The target is a probable inosine/xanthosine triphosphatase, and the sequence used here may be one domain of the protein. Its binding site combines a largely nonpolar patch, formed by a helix and its neighbors, with a run of more polar loops.

Target sequence: MKVAVGTVNPVKVNAVKNVFGKLFDNVEVEGRKVGSGVPDQPFGSETIKGAINRAKNAYRTGDYDYGVGIEAGLTDVEGYVLDIQFCAVFDGLDCTTGCGSGFQYPPTVLAEVLTGREVGDVMSELTGIENLGQKMGAIGYLSRGMLDRTQLTEQSVLMAMIPRLNPKLYRQID

The binder is a 65-residue miniprotein with an N-terminal loop followed by two helices.

Starting sequence: GGDKTDTLGLPPAEKLAAKMRSARHTIAILKRYVRETERGVDKNYFQRALAKVEARLAEYLRQAQ

Predicted complex (target, then binder):
Amino acid sequence: MKVAVGTVNPVKVNAVKNVFGKLFDNVEVEGRKVGSGVPDQPFGSETIKGAINRAKNAYRTGDYDYGVGIEAGLTDVEGYVLDIQFCAVFDGLDCTTGCGSGFQYPPTVLAEVLTGREVGDVMSELTGIENLGQKMGAIGYLSRGMLDRTQLTEQSVLMAMIPRLNPKLYRQID
Amino acid sequence: GGDKTDTLGLPPAEKLAAKMRSARHTIAILKRYVRETERGVDKNYFQRALAKVEARLAEYLRQAQ
């Protein structure tokens, strides 16, 4: 099985390796640098559109069984702005999608991220922890180590795979 | 945020339009937070962020003329 991931970010590529390796035997996973067609800090529906675009674009870079796209962005739900990470899995015909846990930022962090700053950089500055985004991430610091970037990313990948793990339930047609 | 490798991948005119739309969405969120945030220190953070993004949108509008 060959899987293309629409990013070269090693955390995201490794998350796909970990989930697919648990679900299937003999999986090769490759990161592919592709465009998302959305801003660096997506908002609302832009986030899932970016994930879908990355999945399709990754799939089309070679001969793959799946393309996988992962995109984090901000979503306003009833006045609460949440960081939500979406995943899309494309098989050449259809996408399946899912998302990991969503969480709020501190007001100071949200204000800075909305100006276009990367949340990891803002958190490093706020906490004095160098390269926090490459270590525990914002979620790792804010959750007191209860959840980290790798776990959050693996959740989004698994959620997007759920329909493919249950094909009779999701694709049953008379 | 997460992956900063390739944000838009669009022609220059379409990239500018996307930036302006993103800036307008951000301004709407920031205006709500300025209005609804009760703590003065937190309100000041959103006011400063709003001013930055409004200035950026004004620059984009000048580029579009």

At the start, binder helix 1 lies against target F43, V81, L110 and L114, while helix 2 follows the target helix from P107 to T115. The binder's N-terminal loop reaches target T7, K12 and E118. All structures and binding effects described here are computed, not measured. Each round makes substitutions in the incumbent, the best binder so far, and is judged against it.

Round 1 tests T26M/F46A. Binder T26, in helix 1, rests against target L114, and binder F46, in helix 2, covers target P107, L110 and A111. The variant ranks far lower, and the starting design stays. No reliable bound arrangement emerges, so there are no new contacts to read. Losing the aromatic ring could leave a hollow, and methionine could crowd L114, but the pairing does not separate these effects.

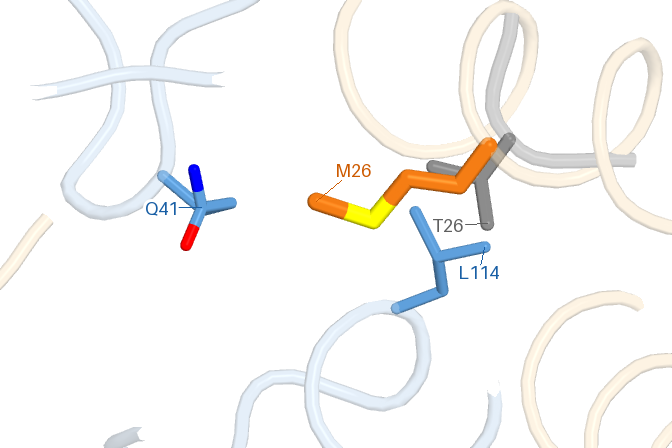
T26M is shown near target Q41 and L114, with the old side chain in gray, the new one in orange and target residues in blue. Only one of the repeated predictions is pictured each time, with dashes for its possible hydrogen bonds; some don't hold up in repeat predictions, and the text doesn't count them.

Round 2 brings D6N/R56Q. In the binder's loop, D6 only grazes target G35 and S36, while R56 in helix 2 hydrogen-bonds to the backbone of target T115. Predicted binding is stronger, and both substitutions enter the incumbent. Q56 keeps the backbone bond. N6 settles against target P39 and D40 and hydrogen-bonds with S36, G37, P39, R54 and E71. Binder T5 also gains bonds to target V34 and R54, and binder S22 meets target P39. Removing a negative charge near the acidic D40 and E71 plausibly lets the loop approach, although neither substitution is tested alone.

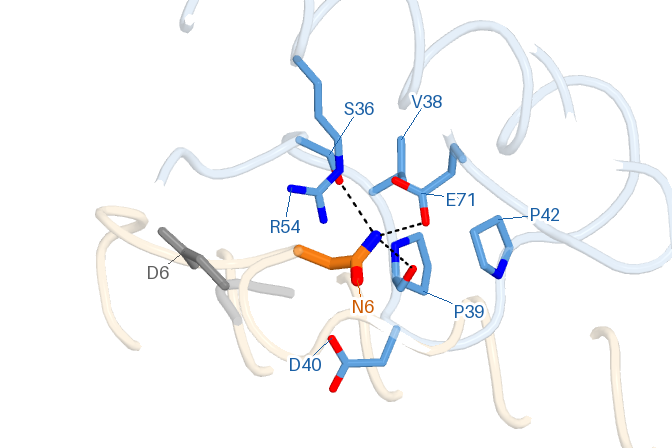
D6N is shown with target S36, P39, D40, R54 and E71.

Round 3 tries G1Y at the binder's N-terminus, where glycine shares a backbone hydrogen bond with target A72. The ranking is about the same, so glycine stays. Tyrosine lies against target Q41, A72 and G73 and bonds through its backbone to K12, while binder D3 loses a salt bridge to target R54. The gains and losses may offset each other.

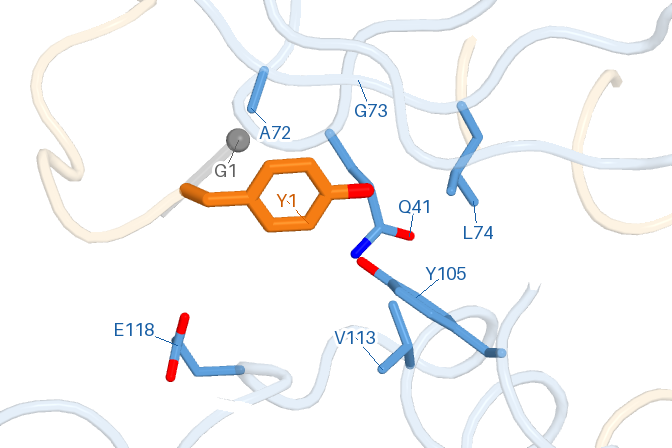
G1Y is shown with target Q41, A72 and G73.

Round 4 makes R32P in helix 1. The arginine forms a salt bridge with target D76 and leans on G79. This substitution is expected to reduce affinity and is set aside. Proline has no lasting contact with the target. Binder V41 takes over from D42 against target P107, and binder D3 gains a salt bridge to target K12. Because proline lacks the amide hydrogen that a helix needs, distortion may matter as much as the lost charge pair, or more.

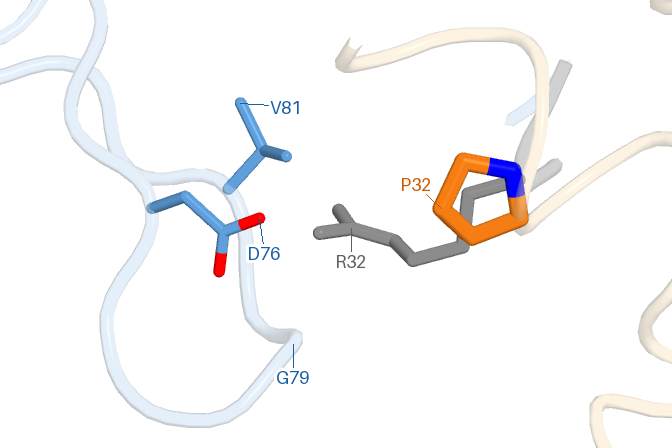
R32P is shown beside target D76, G79 and V81.

Round 5 examines Y45A, at a helix 2 position where tyrosine touches target T108. The variant ranks higher and becomes the incumbent. Alanine still reaches T108, and no new contact explains the gain. One possibility is that a methyl group fits this spot more easily than a ring, and alanine also favors helix formation.

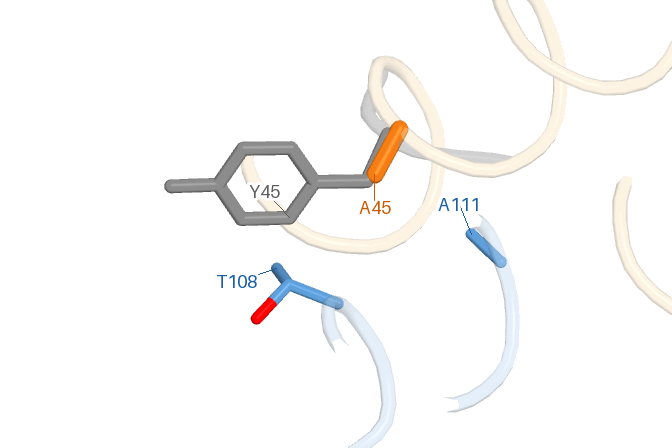
Y45A is shown opposite target T108 and A111.

Round 6 combines L8R/R32K. Binder L8, in the loop, lies on target K33 and V34, and binder R32 pairs with target D76. Predicted binding is essentially unchanged, and neither substitution is kept. R8 finds no stable partner, K32 only brushes target D76 and G79, and binder G1, T5 and N6 each give up some contact. These losses cost surprisingly little, suggesting that neither the leucine packing nor a firm salt bridge is essential. That also favors helix distortion as the reading of R32P.

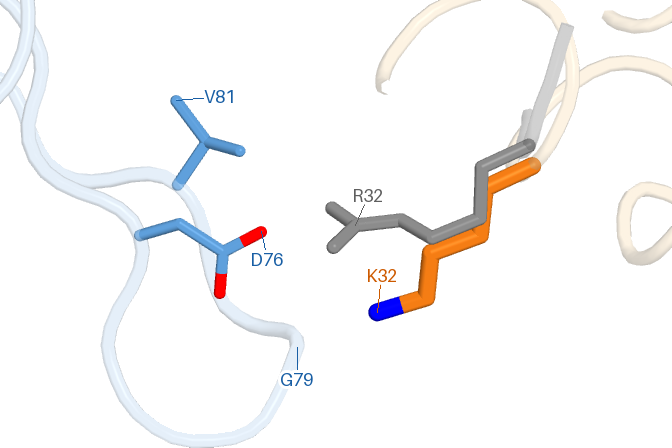
R32K is shown with target D76, G79 and V81.

Round 7 pairs L30W/R32N, both in helix 1. L30 sits against target L114, and R32 again starts from its salt bridge with target D76. Predicted binding is far weaker, leaving the incumbent in place. The binder cannot be placed on the target with confidence. Tryptophan may be too large for the leucine's space, but asparagine also removes a charge and suits a helix poorly, so either could contribute.

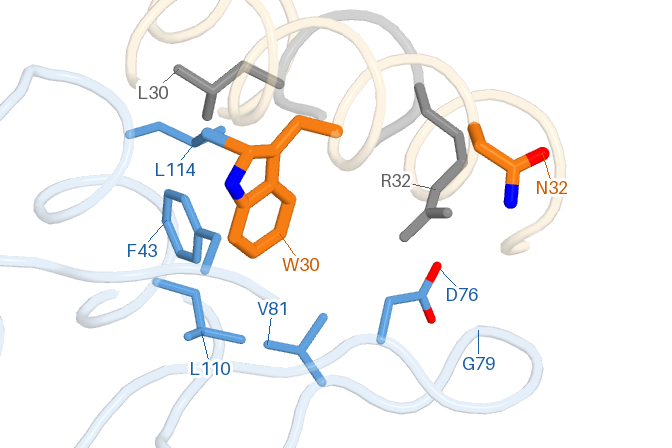
L30W and R32N are shown among target F43, D76, G79, V81, L110 and L114.

Round 8 tests L8G/F46L, replacing the leucine on target K33 and V34 and the ring spanning target P107, L110 and A111. The pair ranks far lower and is dropped. G8 makes no sustained contact, and L46 reaches only A111. Binder G1 loses its bonds to target D40, E71 and A72, although binder Y33 gains one to the backbone of target V81. Reduced coverage of the target helix is a likely cause, with a more flexible loop possibly adding to it.

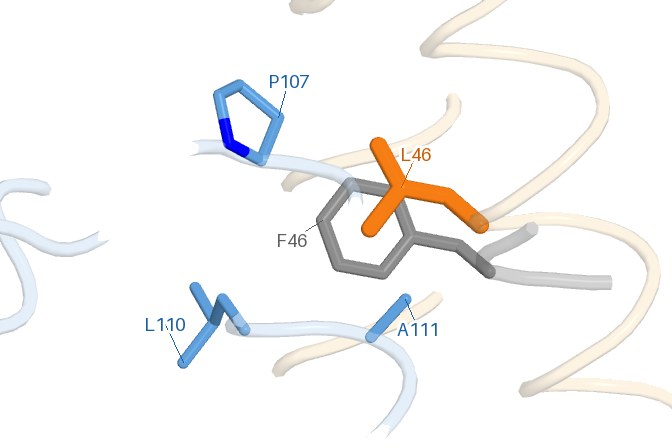
F46L is shown against target P107, L110 and A111.

Round 9 makes F46W alone, at the same ring on target P107, L110 and A111. Little change in affinity is expected, and phenylalanine is retained. Tryptophan covers the same residues, while binder G1 loses its bond to target E71. The patch appears to accept either broad aromatic face, with no reward for extra size.

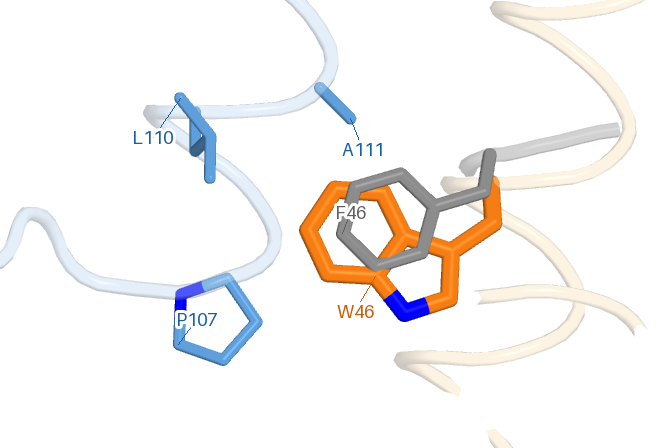
F46W is shown against target P107, L110 and A111.

Round 10 introduces L8P/L30F. The loop leucine contacts target K33 and V34, and the helix leucine contacts target L114. This variant falls far below the incumbent in rank and is not carried forward. It yields no trustworthy model of the complex. Proline could redirect the loop, and a rigid ring could fit poorly beside L114, but their shares are unknown.

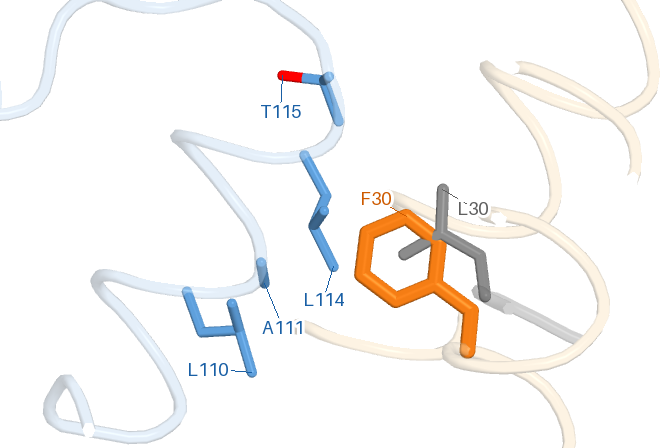
L30F is shown near target L110, A111, L114 and T115.

Round 11 applies L30Y/F46D to the binder leucine on target L114 and the phenylalanine on target P107, L110 and A111. The combination is expected to reduce affinity greatly, so the incumbent holds. The bound position is too uncertain to assign contacts. Burying aspartate against a nonpolar surface would be costly, and tyrosine may crowd the leucine's site. Every aromatic tried at position 30 accompanies a large drop, though always with a second substitution.

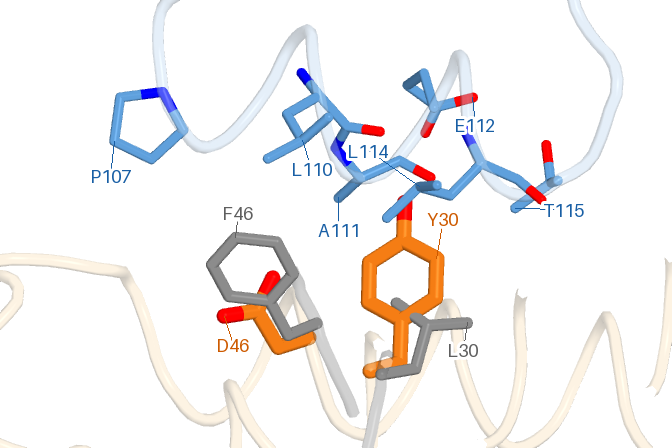
F46D and L30Y, with the variant laid onto the earlier design's pose, are shown near target P107, L110, A111 and L114.

Round 12 turns to N6M/Q56D. Binder N6 holds its hydrogen-bond network with target S36, G37, P39, R54 and E71, and binder Q56 bonds to the backbone of target T115. The variant ranks about level and is not adopted. M6 lies on target V38 and P39 with backbone bonds to G37 and D40, while D56 scarcely reaches T115. Binder K4 and T5 pick up contacts with target D40, T5 also bonds to target S36, and binder G1 releases target A72. The loop seems able to rearrange and compensate for the missing asparagine.

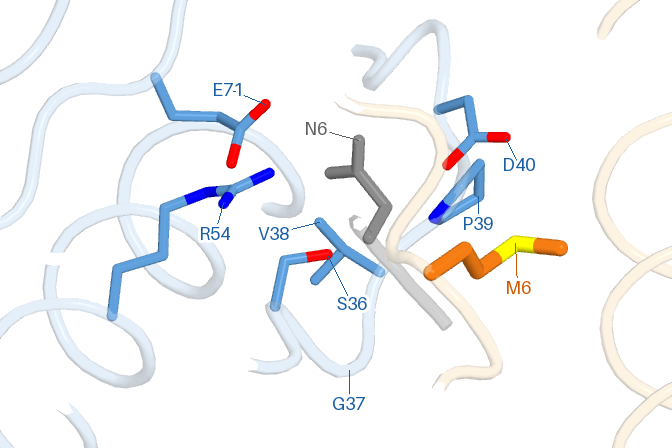
N6M is shown beside target S36 through D40, R54 and E71.

Round 13 tries N6S alone, replacing the same network and the packing against target P39 and D40. Predicted binding is about as strong as before, and asparagine stays. Serine keeps that packing and hydrogen-bonds to D40, while binder L8 gains contact with target G35. With asparagine, methionine and serine all tolerated, any benefit from this position in round 2 more likely reflects removing aspartate than building one particular network.

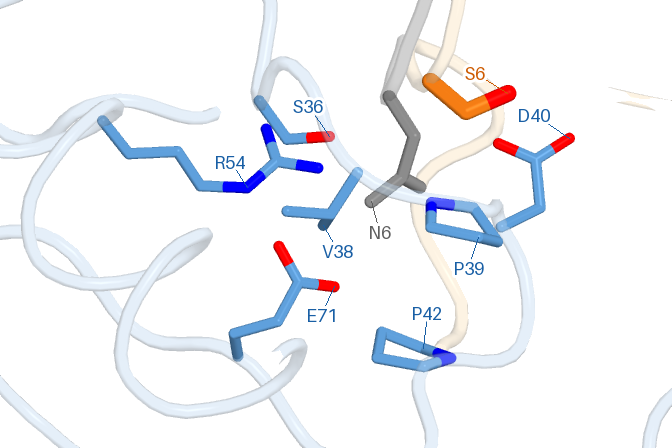
N6S is shown with target S36, P39, D40, R54 and E71.

Round 14 makes S22Y in helix 1, where serine touches target P39. The ranking hardly moves, and the incumbent is unchanged. Tyrosine reaches target Q41 instead and hydrogen-bonds to the backbones of V113 and L114. There appears to be room for the ring, but its new bonds may only repay the cost of displacing water.

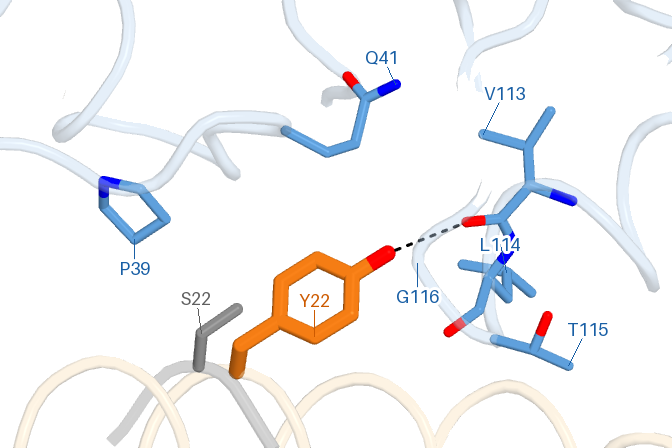
S22Y is shown among target P39, Q41, V113 and L114.

Round 15 tests A45K at the helix 2 alanine facing target T108. Predicted binding is weaker, so alanine remains. Lysine both touches and hydrogen-bonds to T108, and binder A18 meets target P39. However, binder D42 leaves target P107 and binder F46 leaves target L110. As tyrosine also ranks below alanine here, a large side chain probably hinders the close seating of helix 2.

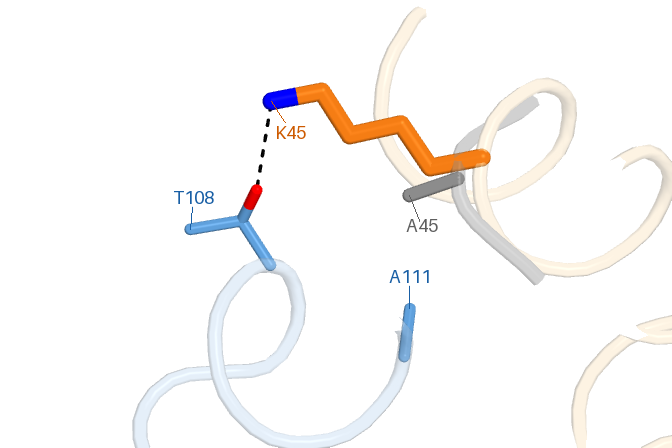
A45K is shown opposite target T108 and A111.

Round 16 moves one helical turn along with A49L, where alanine rests on target A111. The variant ranks far lower and is discarded. Leucine touches more of the target, spanning A111, E112 and T115, and binder N6, L10 and A18 gain contacts with the target's loops. Yet binder L30 parts from target L114, binder S22 from target P39, and binder G1 loses its bond to target D40. The larger side chain probably acts as a wedge between closely fitted helices.

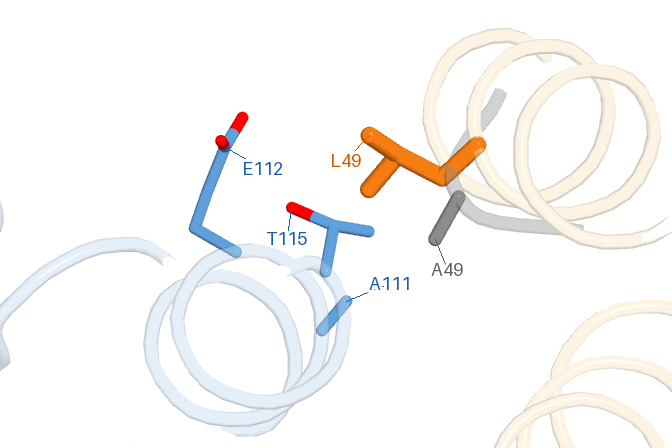
A49L is shown with target A111, E112 and T115.

Round 17 makes T26S in helix 1, where threonine lies against target L114. Predicted binding is far stronger, and this variant becomes the incumbent. Serine keeps the packing and adds a hydrogen bond to the L114 backbone. Binder I29 now reaches target V81 and L114, and binder A18 replaces S22 against target P39. Threonine also has a hydroxyl, so the likely advantage is the missing methyl group, which may let the helix sit closer and the hydroxyl turn toward its partner.

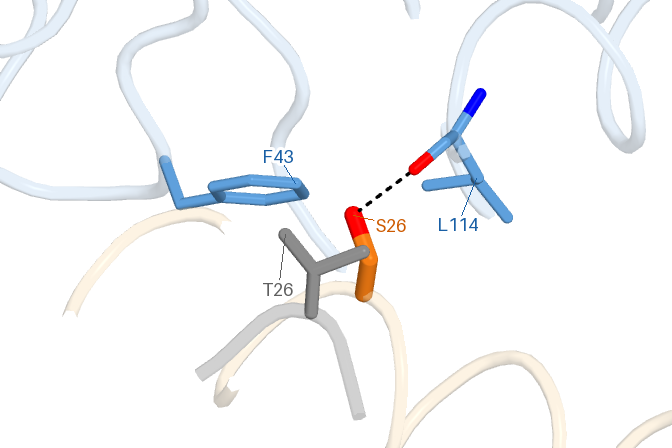
T26S is shown beside target F43 and L114.

Round 18 combines G1A/R21K. Binder G1 makes backbone hydrogen bonds with target K12, D40, E71 and A72, and R21 in helix 1 forms a salt bridge with target E46. No appreciable change in affinity is expected, and neither substitution is kept. A1 has no persistent contact, K21 preserves the salt bridge, and binder I29 loses target V81. The terminal bonds appear to contribute little on balance, perhaps because holding a flexible chain end still has its own cost.

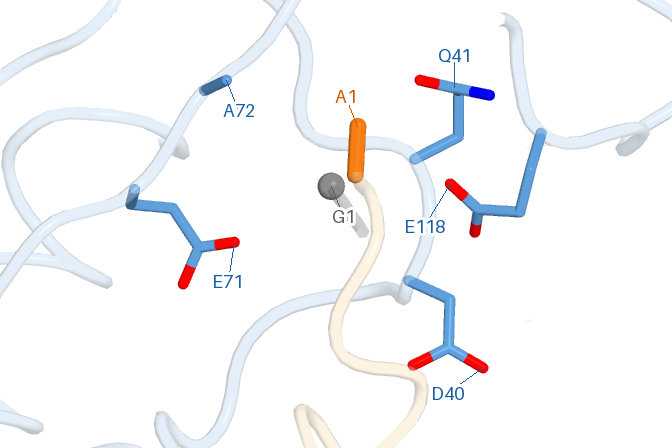
G1A is shown with target D40, Q41, E71, A72 and E118.

The best design overall is the round 17 variant, which carries D6N/T26S/Y45A/R56Q. It ranks far higher than the start, and its interface is predicted with confidence.

Final sequence: GGDKTNTLGLPPAEKLAAKMRSARHSIAILKRYVRETERGVDKNAFQRALAKVEAQLAEYLRQAQ

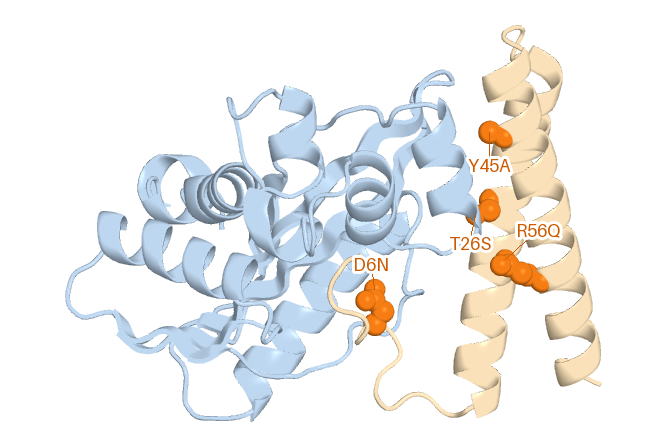
The whole final complex is shown with the target in pale blue, the binder in pale orange and the side chains that differ from the start as orange spheres.

The predictions favor a binder whose helices fit closely around the target helix from P107 to T115. Small side chains serve best at the tight points: serine at binder position 26 to bond with the backbone of target L114, and alanine at 45 and 49 against target T108 and A111. Each of these preferences is supported by a single substitution. Nonpolar packing surrounds them, with binder I29, L30 and Y33 covering target F43, V81, L110 and L114, and phenylalanine or tryptophan at 46 spanning target P107, L110 and A111. The case for leucine at 30 and for needing an aromatic at 46 rests on paired substitutions, so it is less certain.

The polar contacts allow more freedom. The predictions favor an uncharged residue at binder position 6 and, in the pairs tested, accept lysine for arginine at 21 and 32, opposite target E46 and D76. They argue against proline at 32, bulk at 45 or 49, and probably aromatics at 30 and smaller or acidic residues at 46. An added contact is worth little on this target if it displaces the packing around it.